Q: An arginine stands out on a helix of this target, an ArsR family transcriptional regulator from Actinomycetes. How does a 76-residue minibinder meet it?

The target: MSIVAGAERDEQHDEQHAAVRPPAAPAPVRTSATLVAAGDLLRALAAPVRIAIVLQLLESSRCVHDLVDALGVTQPLISQHLRVLKSAGVVRGDRRGREVVYSLVDDHLAHIVVDAIEHVEEG

The starting binder: SKARIRALLAYMKRLARENNDEDFYNVVAEMEEEFRAIERSGEGSEERLADLLFDLEDILDAYESWLARRRRRAAQ

Predicted complex (target, then binder):
Amino acid sequence: MSIVAGAERDEQHDEQHAAVRPPAAPAPVRTSATLVAAGDLLRALAAPVRIAIVLQLLESSRCVHDLVDALGVTQPLISQHLRVLKSAGVVRGDRRGREVVYSLVDDHLAHIVVDAIEHVEEG
Amino acid sequence: SKARIRALLAYMKRLARENNDEDFYNVVAEMEEEFRAIERSGEGSEERLADLLFDLEDILDAYESWLARRRRRAAQ
């Protein structure tokens, strides 16, 4: 590896830049458990249908049929996606008589989805 | 209970086949695999079984409601 030789040739040029601005300090390192959990959360949000479900639930709590009607996705597939979101702690289901009403566990989680949407729409 | 889950899985698979509904069948088959994984692990199984049972009943109730609406439309 000739990295050392290349670095020496650029030393005078690099010294001028280094003297102007020191490198930034490293950001604090998060625990592995935290990084894994954050990754699992993002994985649960990383499907178009699940993004759409979260946006619907941000507006109001809904049953499965409401989501089927709003999104045009079959009831079995909506139910499957809700199970993924529930497993990740994003949504909860509460039985109300003969149906289950789904809602977001925390509206804060929907902001991840909203920010992603706004970013893409700005591009 | 495990007995109730087994009965629901068997019934829901038959219902999917009778209606030629591949999506419904595949969802039920995936939940059956989840049930078998819970049986194998044993860890936290009571809560996981209760969650699975809750989901199976919701999915079946919703599916049967959809079928009933379809039958009423076809009869009119």

A: That is target Arg83, which pairs with binder Glu34 and Asp55. The binder's second and third helices cover its helix and reach the neighbouring strands. Every structure and outcome here is predicted, and none is measured.

Q: What does binder Trp66→Ala do, on the third helix?

A: It brings a large predicted loss. Trp66 only grazes target His65, yet with alanine the binder cannot be placed reliably. That light contact doesn't explain so big a drop.

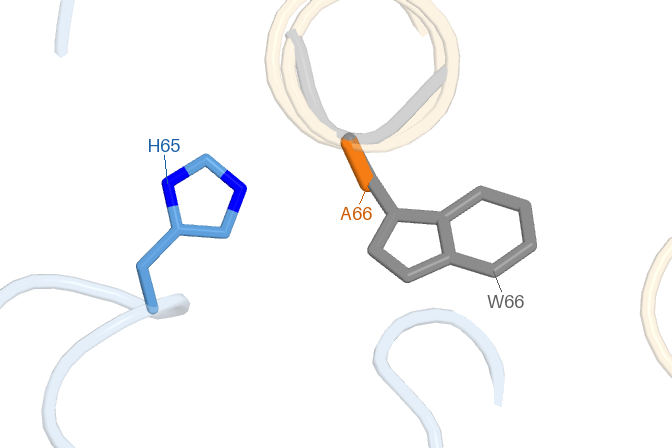
Trp66→Ala laid onto the earlier pose by target His65, with the old side chain gray, the new orange and the target blue. Here and below, any dashes link polar atoms that lie close in one sampled model; the discussion ignores those that don't recur across predictions.

Q: And Ile59→Ser, on the same helix?

A: Computed binding goes down sharply. Ile59 rests against target Ser79 and has a backbone hydrogen bond with Gln75. Serine leaves the docking uncertain, perhaps because it is too small and polar to replace that packing.

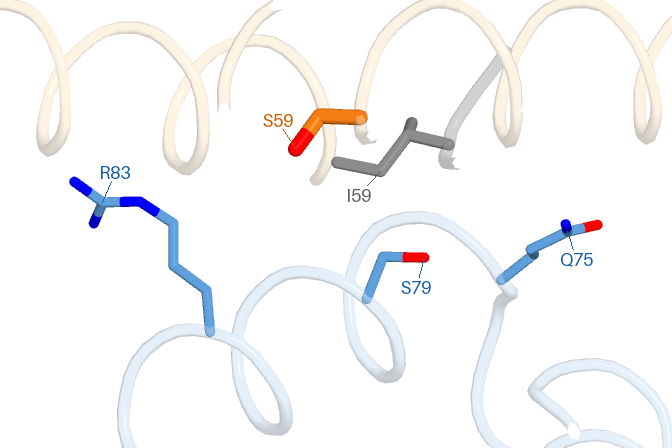
Ile59→Ser with target Gln75, Ser79 and Arg83.

Q: How does Ala62→Tyr fare?

A: It comes out far behind in the prediction. Ala62 nestles against target Gln75, with a backbone hydrogen bond to His65. Tyrosine yields no dependable complex, suggesting there is no room for a ring.

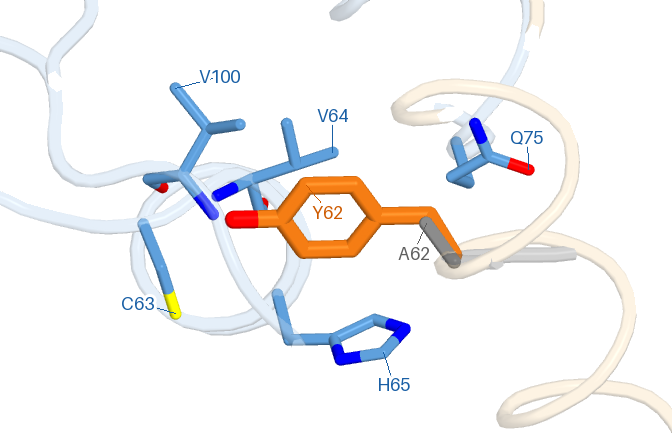
Ala62→Tyr laid onto the earlier pose, near target Val64, His65 and Gln75.

Q: What about Val27→Ile, on the second helix?

A: That is expected to be a much weaker binder. Val27 lies against target Pro76 and Gln80. One extra carbon leaves the binding mode unresolved, so the fit may be tight.

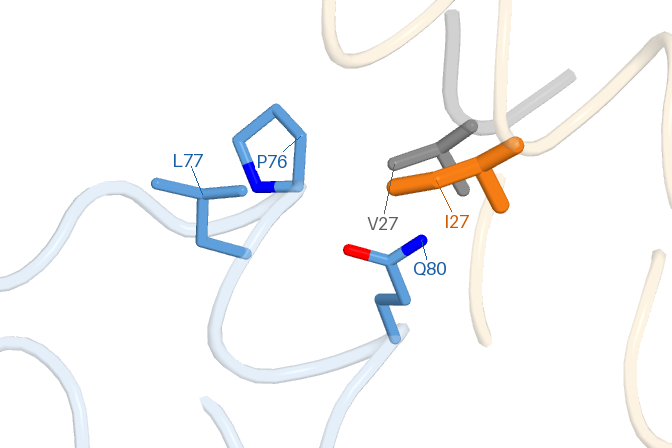
Val27→Ile with target Pro76, Leu77 and Gln80.

Q: Back on the third helix, what follows from Asp58→Tyr?

A: A large predicted loss. Asp58 touches target Val100 and hydrogen-bonds to Tyr102 on the strands. Tyrosine finds no trustworthy placement, plausibly because it trades a compact hydrogen-bond acceptor for a bulky ring.

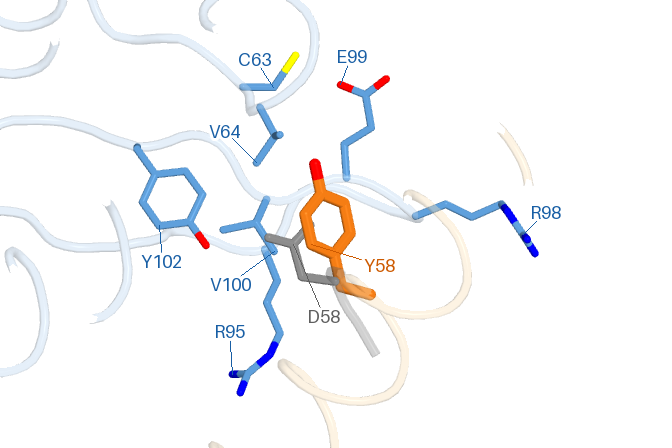
Asp58→Tyr with target Arg95, Val100 and Tyr102.

Q: And Tyr63→Gln?

A: It is far inferior by the score. Tyr63 covers target Gln75 and Pro76, with a backbone hydrogen bond to Gln75. With glutamine the complex is uncertain. Aromatic rings stack well on proline, and that surface is probably missed.

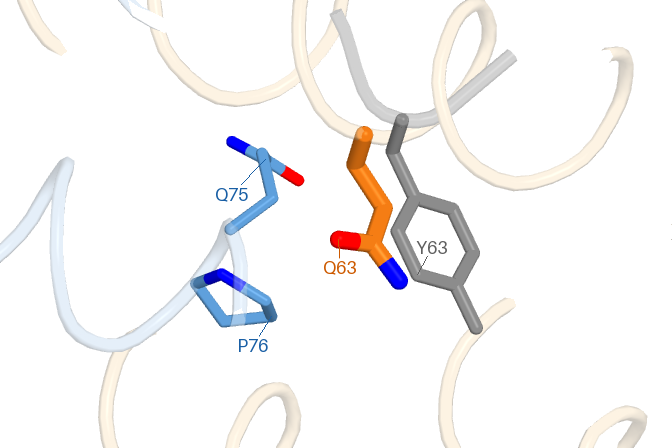
Tyr63→Gln with target Gln75 and Pro76.

Q: What happens with Ile59→Phe?

A: Computed binding falls steeply. Isoleucine's contacts with target Gln75 and Ser79 give way to no clear arrangement. Since serine also loses, shape seems to matter here as well as hydrophobicity.

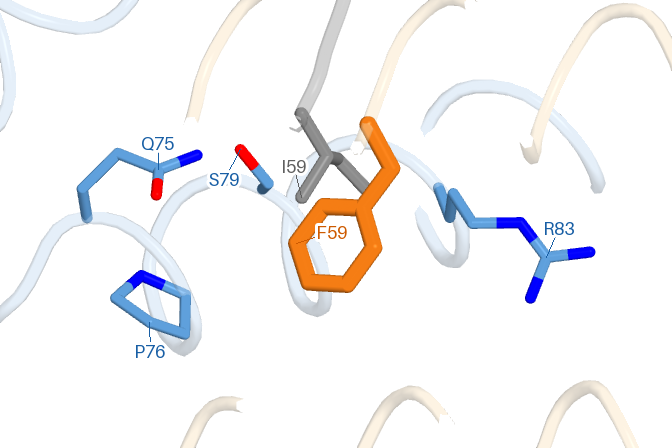
Ile59→Phe with target Gln75, Pro76, Ser79 and Arg83.

Q: How about Ser65→Glu, further along that helix?

A: This step is a predicted gain and becomes the incumbent, the design that later mutations build on. Serine hardly reaches target His65, whereas glutamate lies against it. The extra length probably helps, and an acid may suit the histidine ring.

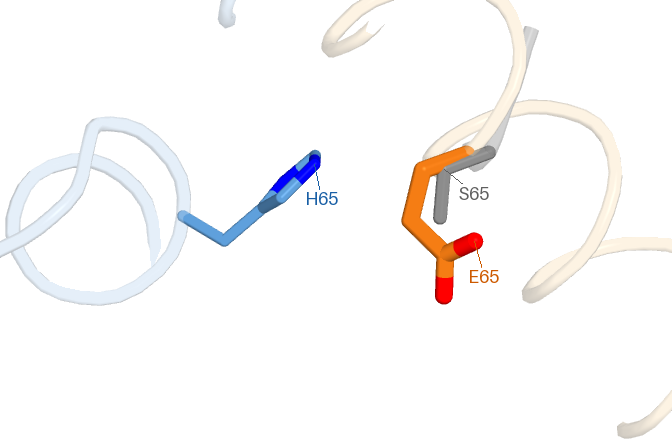
Ser65→Glu with target His65.

Q: What does Val27→Thr do?

A: It comes out far behind the incumbent in the prediction, with no reliable docking. Threonine is about valine's size but would bring a hydroxyl to target Pro76 and Gln80. Taken with isoleucine, this suggests a need for something both small and nonpolar.

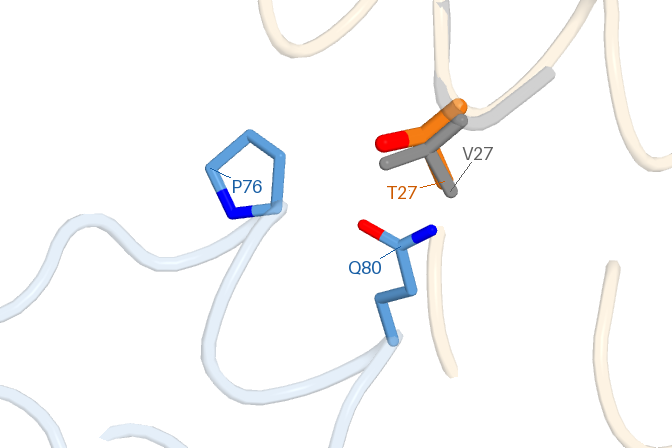
Val27→Thr with target Pro76 and Gln80.

Q: And Leu52→Gln, early in the third helix?

A: A much weaker binder is expected. Leu52 merely brushes target Arg83, so its contacts don't explain why glutamine leaves the complex undefined. The leucine may support the binder's own fold.

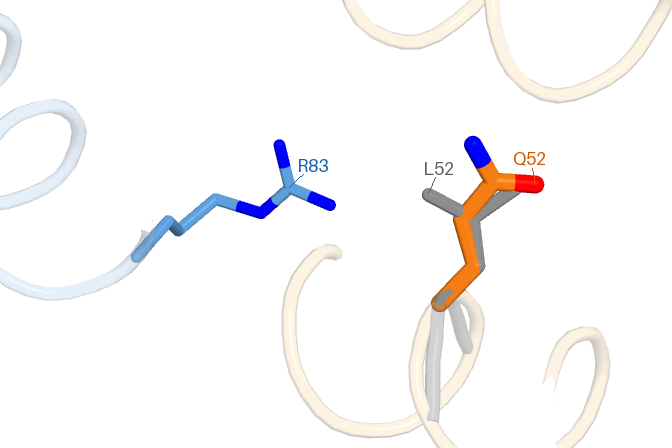
Leu52→Gln laid onto the earlier pose, near target Arg83.

Q: Where does Asp61→Ile lead?

A: It comes out ahead in the prediction and joins Glu65 in the incumbent. Asp61 forms salt bridges with target Arg95 and Arg98, which isoleucine only skims. Meanwhile binder Trp66 gains packing against target Thr74, Gln75 and Pro76. Exposed salt bridges often contribute little in water, so the new packing may outweigh them.

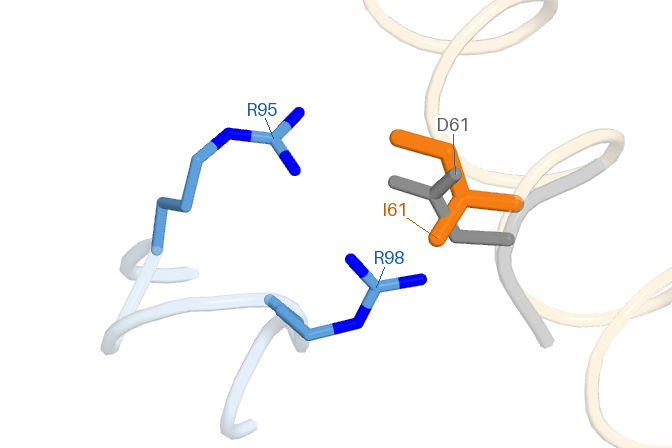
Asp61→Ile with target Arg95 and Arg98.

Q: What about Arg69→Tyr, toward that helix's end?

A: The predicted loss is large. Arg69 leans on target His65, while tyrosine keeps no lasting hold on the target. Binder Glu65 loses His65 too, so the arginine may help position it, as opposite charges a helical turn apart can.

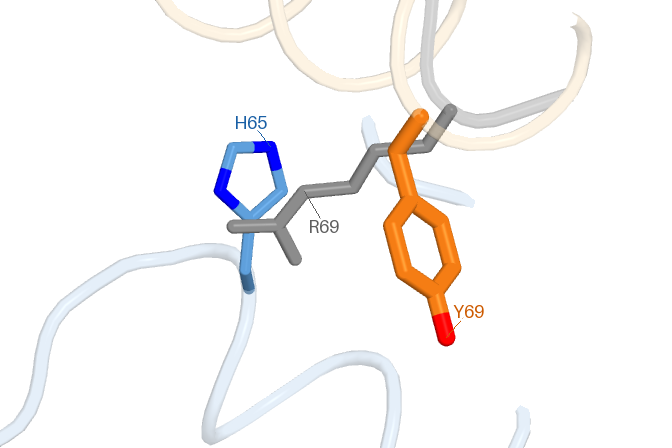
Arg69→Tyr with target His65.

Q: How does Asp58→Glu fare?

A: It is superior by the score and is carried forward. Glutamate keeps the contact with target Val100 and the hydrogen bond to Tyr102, while binder Tyr63 regains a backbone hydrogen bond to target Gln75 that has lapsed along the way. Unlike tyrosine, glutamate preserves the acid, and its reach may let the helix settle better.

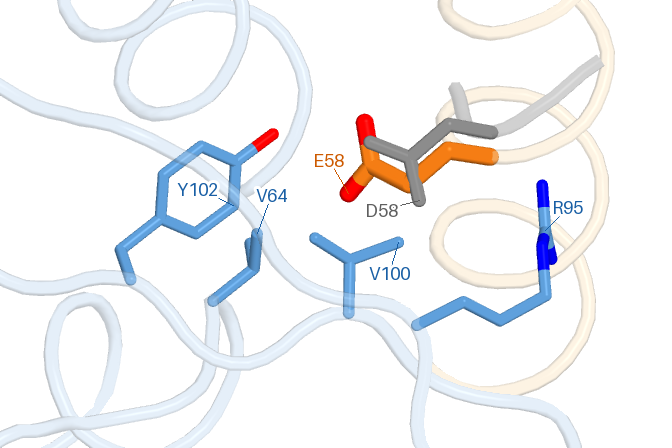
Asp58→Glu with target Val64, Arg95, Val100 and Tyr102.

Q: And Phe24→Leu, on the second helix?

A: Computed binding is about level, so the incumbent keeps Phe24. Either side chain sits against target Pro76. Binder Asp23 gains a hydrogen bond to target Thr74, but binder Tyr63 and Trp66 lose packing with target Gln75, and Trp66 with Thr74 too. These shifts may cancel.

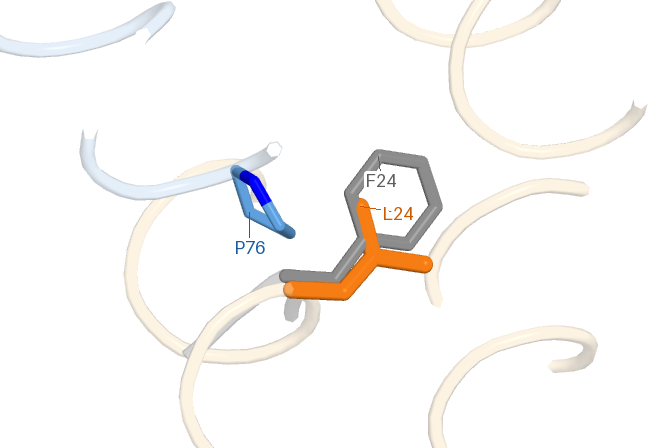
Phe24→Leu with target Pro76.

Q: What comes of Ile59→Gln?

A: It is far inferior by the score. Ile59 now presses on target Ser79 and Arg83, whereas glutamine only brushes Gln75, Pro76, Ser79 and Gln80. Binder Glu58 gains a salt bridge to target Lys86, and binder Arg69 a hydrogen bond to target His65. However, binder Phe54 and Glu65 lose packing with target Val100 and His65 respectively, and binder Tyr63 loses its backbone hydrogen bond. As with serine and phenylalanine, isoleucine's fit seems hard to replace.

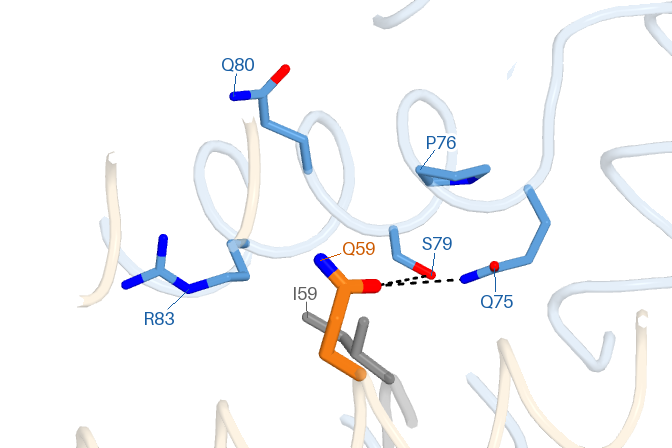
Ile59→Gln with target Gln75, Pro76, Ser79, Gln80 and Arg83.

Q: What does Met31→Tyr do, on the second helix?

A: Computed binding drops a long way. Met31 lies along target Arg83, and tyrosine gives no convincing placement. A flexible chain may fit beside the arginine where a rigid ring cannot.

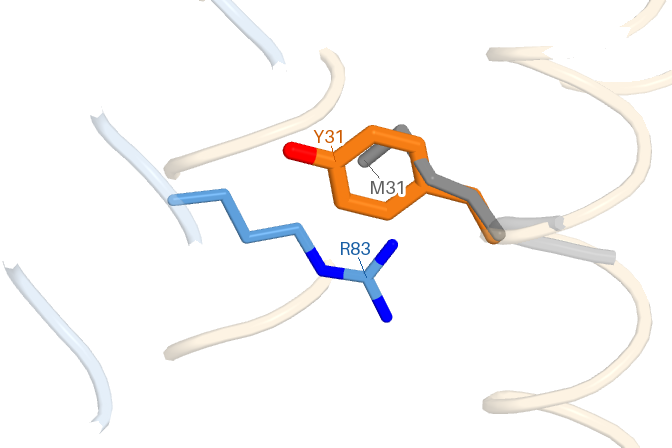
Met31→Tyr with target Arg83.

Q: And Asp55→Asn, on the third?

A: This mutation is a large predicted loss. Asp55 sits against target Arg83 and forms salt bridges with it and Lys86. Asparagine is similar in shape but neutral, and its docking is uncertain, which points to the charge.

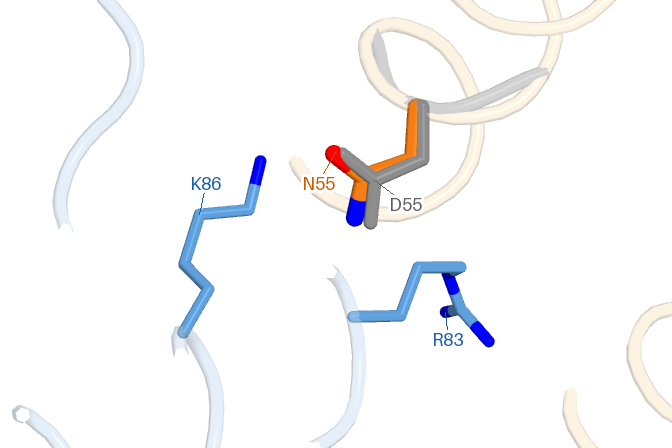
Asp55→Asn laid onto the earlier pose, near target Arg83 and Lys86.

Q: How about Asp55→Gly?

A: It falls far behind in the prediction. The binder sits differently, and glycine makes no consistent contact with the target. Again the lost salt bridges are the likely cause, and glycine may also loosen the helix.

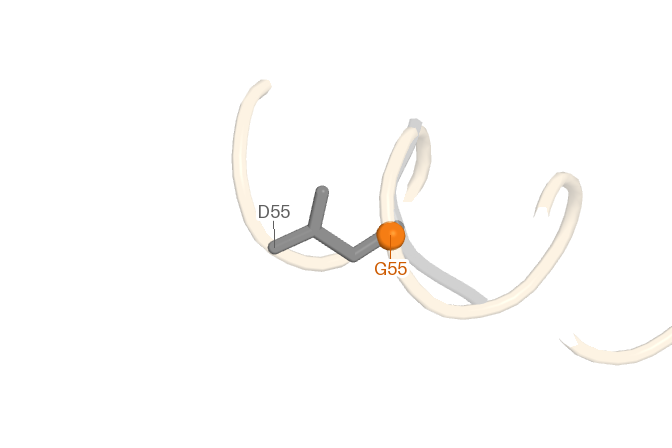
Asp55→Gly with the old binder laid onto the new pose, and no target residue close enough to draw.

Q: Which design is best overall?

A: The incumbent carrying Ser65→Glu, Asp61→Ile and Asp58→Glu. It is expected to be a much stronger binder than the start, and its interface is modelled with confidence.

Its sequence: SKARIRALLAYMKRLARENNDEDFYNVVAEMEEEFRAIERSGEGSEERLADLLFDLEEILIAYEEWLARRRRRAAQ

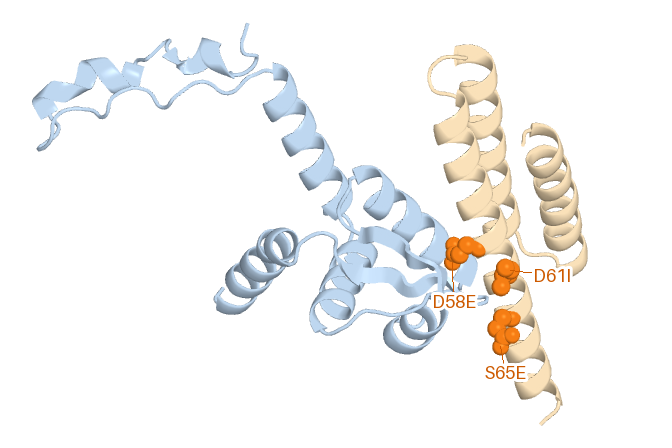
The whole final complex, with the target pale blue, the binder pale orange and side chains that differ from the start as orange spheres.

Q: So what does this target want from a binder?

A: Around target Arg83 and Lys86, the predictions favor an acid at binder position 55, with flexible Met31 beside the arginine. Along the same target helix they favor closely fitting nonpolar side chains, namely binder Val27, Ile59 and Ala62, and the aromatic Tyr63 and Trp66 over target Gln75 and Pro76. Binder position 24 accepts phenylalanine or leucine.

They also favor glutamate at binder position 58, facing target Tyr102, and at 65, facing target His65 alongside binder Arg69. Isoleucine is preferred to aspartate at 61, so not every salt bridge needs keeping.

They argue against neutralizing binder Asp55, adding rings at 31, 58, 59, 62 or 69, putting polar side chains at 27, 52 or 59, enlarging Val27, or removing the rings at 63 and 66.